The target is an OmpA family protein from Bacteria, and the sequence shown may be one domain of it.

Target sequence: MPDAATKLQIQELLNKIQDAYFDFARHTLRPDAETALRANSKTLSEIIQQYPDFRLTVEGYCDERGSDEFNMALGDARAKQAKDYLVSLGLPGGQLKTVSYGKEKQVCTEHDEDCWQKNRRAHLTQAQ

The starting binder is a nanobody, with residues numbered sequentially along the chain rather than by an antibody scheme: EVQLVESGGGLVQAGGSLRLSCVASGITLGNKLVAWYRQPPGNERDWVATILGTATDYADSVKGRFTVSRDNAKNTLYLQMNSLEPEDTATYYCWDDIEDIWGQGTLVTVSS

Predicted starting complex, target first:
Amino acid sequence: MPDAATKLQIQELLNKIQDAYFDFARHTLRPDAETALRANSKTLSEIIQQYPDFRLTVEGYCDERGSDEFNMALGDARAKQAKDYLVSLGLPGGQLKTVSYGKEKQVCTEHDEDCWQKNRRAHLTQAQ
Amino acid sequence: EVQLVESGGGLVQAGGSLRLSCVASGITLGNKLVAWYRQPPGNERDWVATILGTATDYADSVKGRFTVSRDNAKNTLYLQMNSLEPEDTATYYCWDDIEDIWGQGTLVTVSS
Repeated sequence: MPDAATKLQIQELLNKIQDAYFDFARHTLRPDAETALRANSKTLSEIIQQYPDFRLTVEGYCDERGSDEFNMALGDARAKQAKDYLVSLGLPGGQLKTVSYGKEKQVCTEHDEDCWQKNRRAHLTQAQ
Repeated sequence: EVQLVESGGGLVQAGGSLRLSCVASGITLGNKLVAWYRQPPGNERDWVATILGTATDYADSVKGRFTVSRDNAKNTLYLQMNSLEPEDTATYYCWDDIEDIWGQGTLVTVSS
């Protein structure tokens, strides 16, 4: 376990991490999602260089539409696409895991496209 | 090179059944997100059903009547259509999310 000072440094770097957003019912990375993940890969490489035991969770999320079961599968596919892209940029795959929250943990609950877009994302966080 | 080819369409009376096939070549369907759409005469393409891994989802208008499935050994997507209604008349297309490609379509005509 890192000490408190190292945890704060990791937290500061993690605050720079951007979400990767998806179109409705797609798990294909958009150009803007690729741009965000490239920026993330640079930040994550810095974290791993300073803390070689660092592990990352790539979380997949969906908007509210569709069944719980389907959205769990879609979230998993989104997380895997984001992870695979990060690995292609040089991050160590063994330090990255994926999880799907499907349509759970919505960051926006309005029933409109602006809100649904906020929920269709891959989110990167420290694994615990 | 990369192709999706639908088959199994035809003329059927209301209440009947058809099974559509979509054979992929140049790409492995595997566990990818693939879907069926349909285009009624003179209308836009409408989503019908999606399969991703073993998870499936359906348009409300076809739930309980249509079943999407996949045979990875044959690299083939299926759509089983039961209790067909005249409003199911359309050209049916299969579609792959990753490559964003469409088949050429297979016409289904449901007569009353």

Every structure and every effect on binding described here was predicted by computation, and none has been measured.

The first trial makes the mutation L52Y in CDR2. It is predicted to be deleterious, so the working design stays as it was. In that design, the binder's Leu52 sits against Phe70, Ala73 and Leu74, on a helical part of the target. The model gives no reliable placement for Tyr52, so its new contacts can't be read. A plausible reason is that tyrosine is larger than leucine and carries a polar hydroxyl, which suits this greasy patch less well.

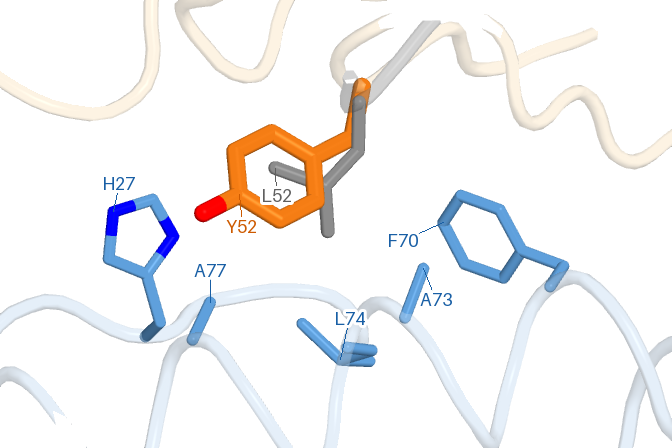
Close-up of L52Y, with the old side chain in gray, the new one in orange and target residues His27, Phe70, Ala73, Leu74 and Ala77 in blue. Dashes in these pictures mark polar contacts in a single prediction; the text follows the consensus of the predictions, so the two can differ.

The second trial turns to CDR3 with D97S. This mutation is expected to reduce affinity, and it is not carried forward. The binder's Asp97 does a great deal in the working design: it forms a salt bridge with the target's Arg26, its side chain hydrogen-bonds to the backbone of His27 and to Thr28, and its own backbone hydrogen-bonds to Arg26. Serine could still hydrogen-bond, but it has no negative charge to pair with Arg26, which probably accounts for the loss. The variant's own pose is too uncertain to show which contacts survive.

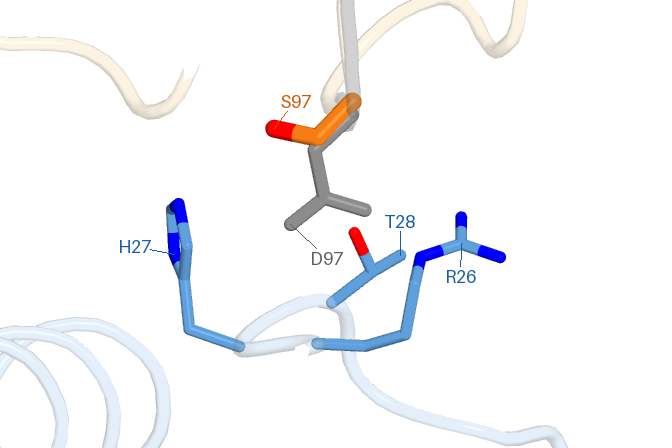
Close-up of D97S, laid onto the earlier design's pose, with target residues Arg26, His27 and Thr28.

In the third trial the same aspartate becomes tyrosine, D97Y. The variant is predicted to bind more weakly than the working design, which therefore keeps Asp97. Tyrosine offers an aromatic ring and a hydroxyl, but at ordinary pH it is neutral. As with serine, the likely cost is the missing charge opposite the target's Arg26, though here the much greater bulk may also matter. Again the model doesn't settle on a placement for the new residue.

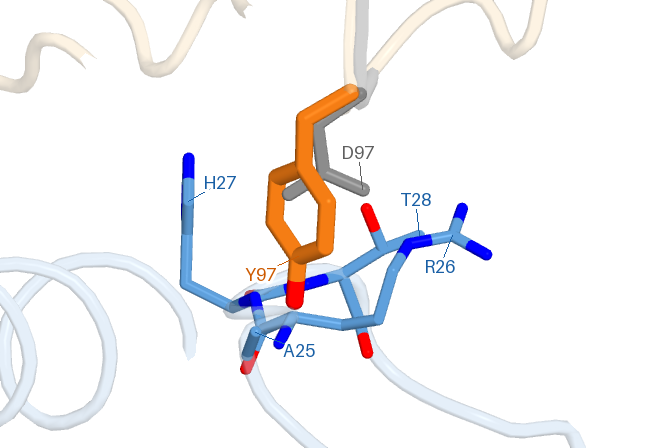
Close-up of D97Y, laid onto the earlier design's pose, with target residues Ala25, Arg26, His27 and Thr28.

The fourth trial makes D100T, further along CDR3. It is predicted to be deleterious, and the working design is retained. The binder's Asp100 only grazes the target's Arg26, and no dependable contacts can be assigned to Thr100. So slight a contact doesn't explain the result, and the cause stays open.

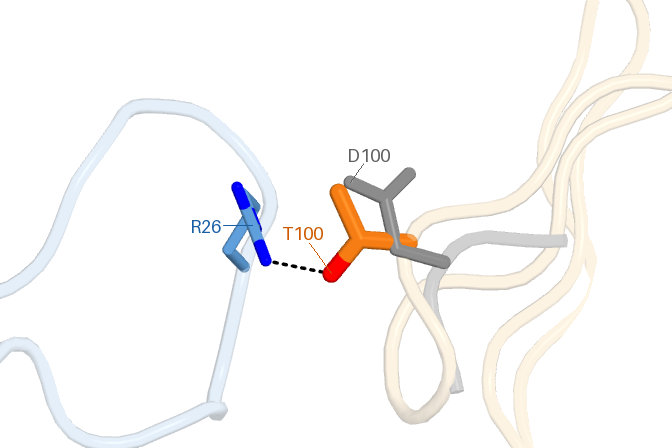
Close-up of D100T, with target residue Arg26.

In the fifth trial, D57F replaces a charged CDR2 residue with an aromatic one. It is expected to enhance affinity greatly, and it becomes part of the working design. Asp57 touched only the target's Phe70. Phe57 lies against Phe24, Ala25, Arg65, Gly66 and Phe70, bridging loop and helix residues. Two neighbors gain contacts as well: the binder's framework residue Trp47 now meets Phe24, and Ala55 reaches Glu69. The likely reason is that a large, apolar ring can bury itself among these residues where a small charged side chain could not.

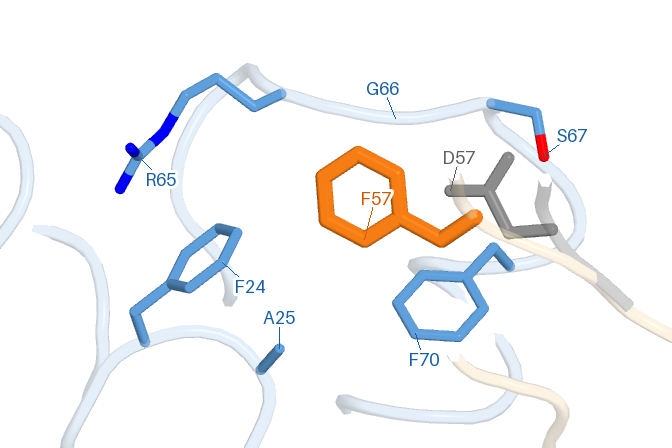
Close-up of D57F, with target residues Phe24, Ala25, Arg65, Gly66, Ser67 and Phe70.

The sixth trial trims a CDR2 side chain to nothing, A55G. The mutation is predicted to be strongly deleterious, and Ala55 is kept. That alanine rests against the target's Glu69 and Phe70; with glycine, only a faint contact with Phe70 remains. The binder's neighboring Thr54 picks up a hydrogen bond to Glu69, but this evidently doesn't compensate in the prediction. The simplest inference is that the small methyl group of alanine provides useful apolar contact, although glycine's added backbone freedom could contribute.

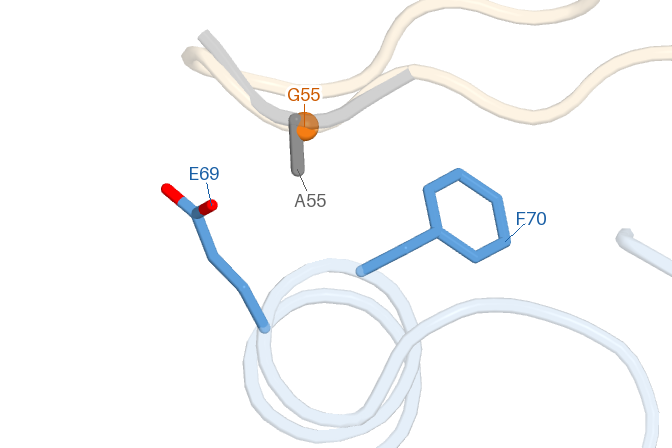
Close-up of A55G, with target residues Glu69 and Phe70.

The seventh trial combines F57V/D97E. Together they are predicted to bind far more weakly, and neither is adopted. Before the change, Phe57 fills its broad contact area and Asp97 holds Arg26, His27 and Thr28 through a salt bridge and several hydrogen bonds. Neither replacement is placed reliably. Valine is smaller and lacks the ring, while glutamate keeps the charge on a longer side chain, so either could be at fault. This pair alone can't divide the blame.

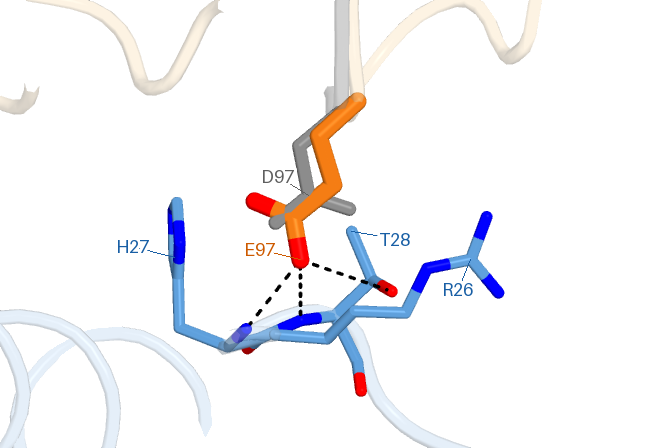
Close-up of D97E, with target residues Arg26, His27 and Thr28.

The eighth trial returns to position 100 with D100N. It is predicted to be neutral, and the working design is unchanged. Asn100 makes the same marginal contact with the target's Arg26 as Asp100 did. Asparagine is close to aspartate in size but uncharged, which suggests that a negative charge here contributes little. The poor showing of threonine at this position therefore can't simply be put down to lost charge.

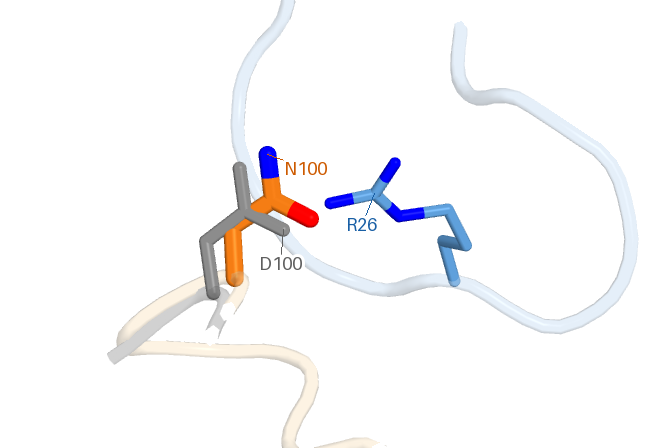
Close-up of D100N, with target residue Arg26.

The ninth trial tests F57V by itself. It is expected to reduce affinity severely, so Phe57 stays. This shows that the valine change is enough to cause a large predicted loss without any change at Asp97; what D97E adds remains unknown. Phe57 touches Phe24, Ala25, Arg65, Gly66 and Phe70 on the target, whereas Val57 has no trustworthy placement. Both side chains are apolar, so the difference more likely lies in valine's smaller size and missing aromatic ring.

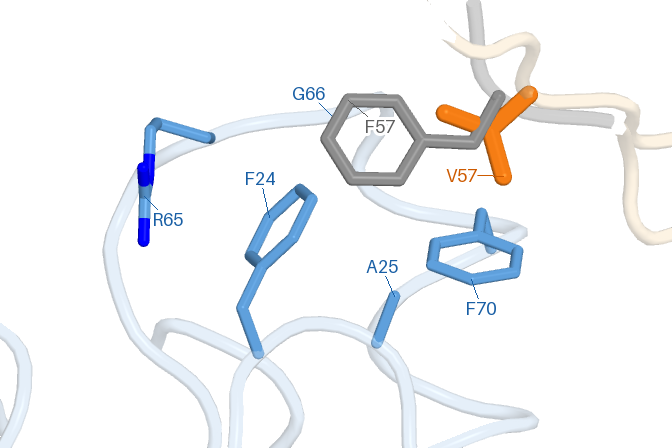
Close-up of F57V, with target residues Phe24, Ala25, Arg65, Gly66 and Phe70.

The tenth trial pairs two CDR3 mutations, I98T/D100N. The double variant is predicted to bind more tightly, and both changes enter the working design. The contacts, however, don't explain why. Ile98 lay against the target's His27, while Thr98 only brushes His27 and Thr28; the binder's Leu33 also lets go of His27. Asn100 keeps its slight touch on Arg26. Since D100N alone was neutral, I98T may be responsible, but it was not tested alone, and the two may act together.

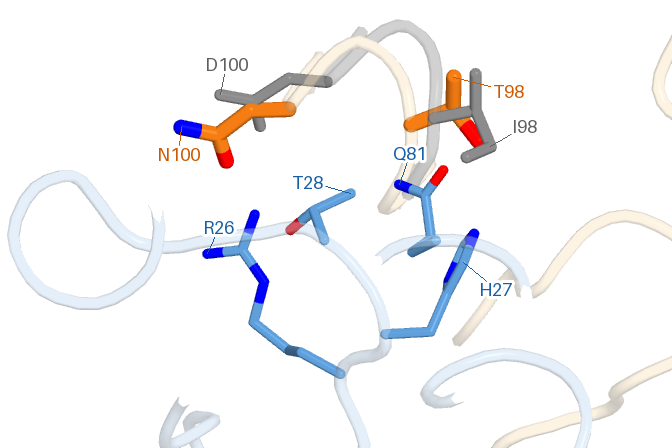
Close-up of I98T/D100N, with target residues Arg26, His27, Thr28 and Gln81.

The eleventh trial swaps a charged CDR3 residue for a greasy one, E99L. The predicted effect is neutral, and Glu99 remains in the working design. Neither the glutamate nor the leucine makes a lasting contact with the target. That fits a side chain with little say in binding, even when its charge and polarity change completely.

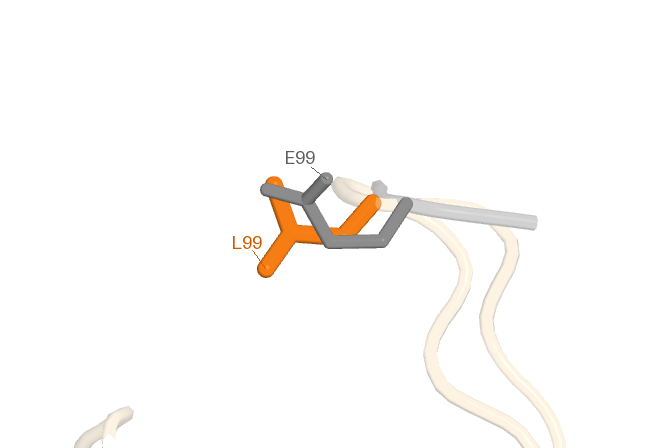
Close-up of E99L, where no target residue is close enough to be drawn.

The twelfth trial changes two CDR2 residues at once, L52P/A55V. The pair is predicted to be strongly deleterious, and the working design keeps both original residues. There, Leu52 touches the target's Ala73 and Leu74, and Ala55 touches Glu69 and Phe70. Neither new side chain is placed with any certainty. Proline restricts the backbone and valine is bulkier than alanine, so each is a possible culprit, but the two effects can't be separated.

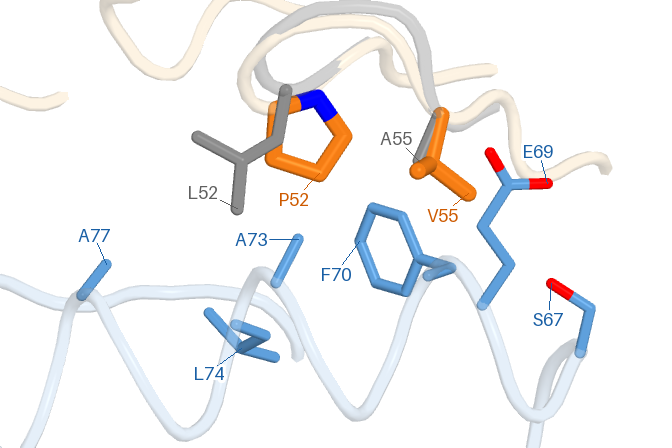
Close-up of L52P/A55V, laid onto the earlier design's pose, with target residues Ser67, Glu69, Phe70, Ala73, Leu74 and Ala77.

The thirteenth trial makes T28I in the binder's CDR1. It is expected to leave affinity about where it was, and the binder's Thr28 is retained. This residue should not be confused with the target's Thr28, which lies near Asp97. Neither the binder's threonine nor its isoleucine replacement holds a steady contact with the target, which is consistent with the flat result.

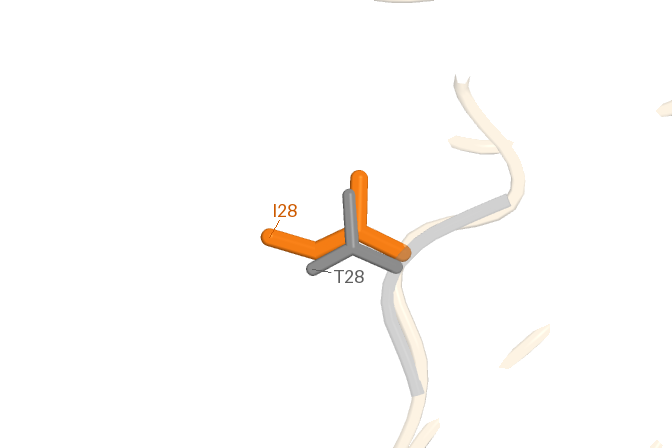
Close-up of T28I, where no target residue is close enough to be drawn.

The fourteenth trial makes K32R, also in CDR1. It is predicted to be beneficial, and Arg32 joins the working design. Yet neither lysine nor arginine makes a steady contact with the target, and both are positively charged. The gain therefore has no visible source at the interface, and an indirect effect is possible but not shown.

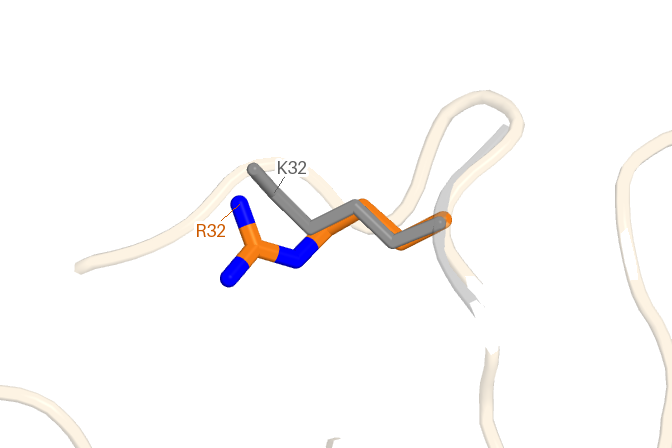
Close-up of K32R, where no target residue is close enough to be drawn.

In the fifteenth trial, L52T puts a smaller, more polar residue in the middle of CDR2. The variant is predicted to bind far more weakly, and Leu52 stays in place. Leucine contacts the target's Ala73 and Leu74; threonine receives no reliable placement. Threonine has less apolar surface to offer these two residues, a likely reason for the loss. Like tyrosine before it, threonine brings a hydroxyl to a largely apolar neighborhood.

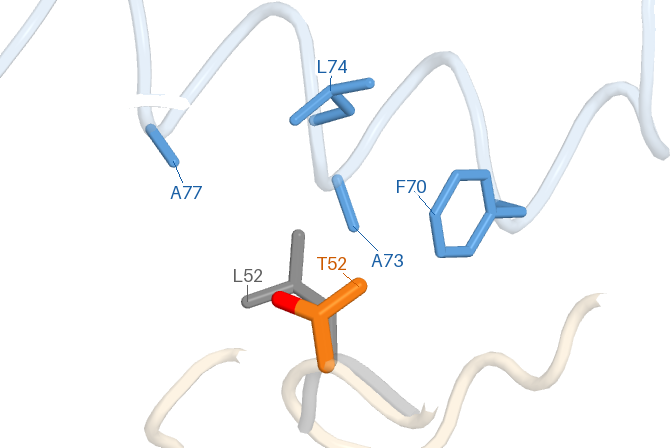
Close-up of L52T, laid onto the earlier design's pose, with target residues Phe70, Ala73, Leu74 and Ala77.

The sixteenth trial lengthens the CDR3 amide with N100Q. It is predicted to be neutral, and Asn100 is kept. The contacts do change: Gln100 touches the target's Thr28 and hydrogen-bonds to it, and the binder's Tyr37 gains a hydrogen bond to Arg26. Asp97 exchanges its packing against Thr28 for additional hydrogen bonds there. These apparent gains bring no predicted benefit, perhaps because polar groups must give up water to form them.

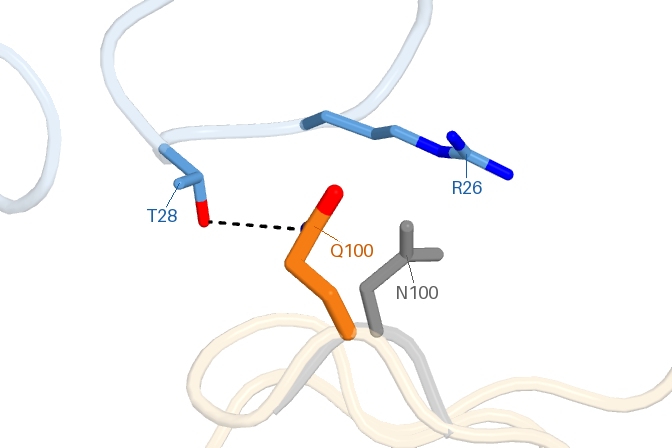
Close-up of N100Q, with target residues Arg26 and Thr28.

The seventeenth trial makes A55S. It is expected to reduce affinity sharply, so the working design keeps Ala55. The alanine lies against the target's Glu69 and Phe70, while the serine has no dependable placement. Serine is only slightly larger than alanine but is polar, so the likely problem is a hydroxyl where a plain methyl group fits well.

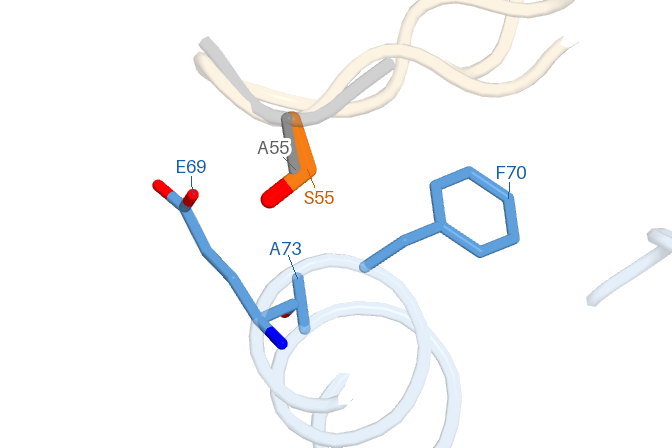
Close-up of A55S, laid onto the earlier design's pose, with target residues Glu69, Phe70 and Ala73.

The best design overall is therefore the one carrying K32R/D57F/I98T/D100N, and it is predicted to bind far more tightly than the starting nanobody: EVQLVESGGGLVQAGGSLRLSCVASGITLGNRLVAWYRQPPGNERDWVATILGTATFYADSVKGRFTVSRDNAKNTLYLQMNSLEPEDTATYYCWDDTENIWGQGTLVTVSS

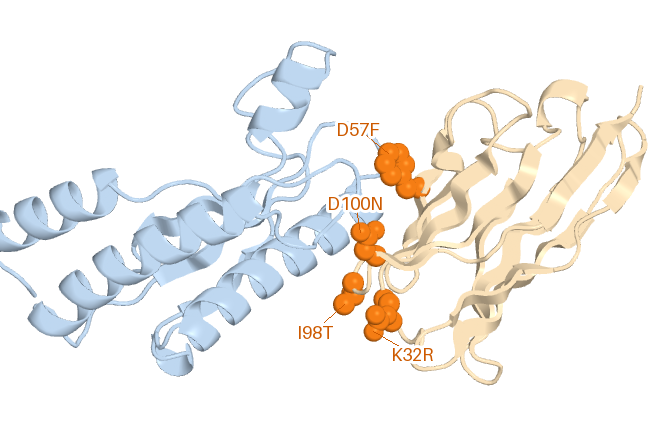
The whole final complex, with the target in pale blue, the binder in pale orange and the side chains that differ from the start as orange spheres.

For this target, the predictions favor a binder that joins an apolar CDR2 surface to a negative charge in CDR3. Position 57 favors a large aromatic side chain: phenylalanine far outperforms both aspartate and valine, reaching the target's Phe24, Arg65, Gly66 and Phe70. Position 52 favors leucine against Ala73 and Leu74; tyrosine and threonine are both predicted to be worse, and proline failed only in company with A55V. Position 55 favors alanine beside Glu69 and Phe70, since removing its methyl group or adding a hydroxyl is costly; valine there remains unresolved.

In CDR3, the predictions favor Asp97, whose charge pairs with the target's Arg26 and whose hydrogen bonds reach His27 and Thr28. Neutral serine and tyrosine are disfavored, while glutamate was never judged separately. Position 100 tolerates aspartate, asparagine or glutamine, but threonine looked worse in the starting background. I98T is favored only as part of a pair, and K32R helps for reasons the contacts don't reveal. The predictions advise most strongly against shrinking Phe57 or placing polar groups at 52 and 55, and they give no assurance that an extra hydrogen bond at the edge will improve binding.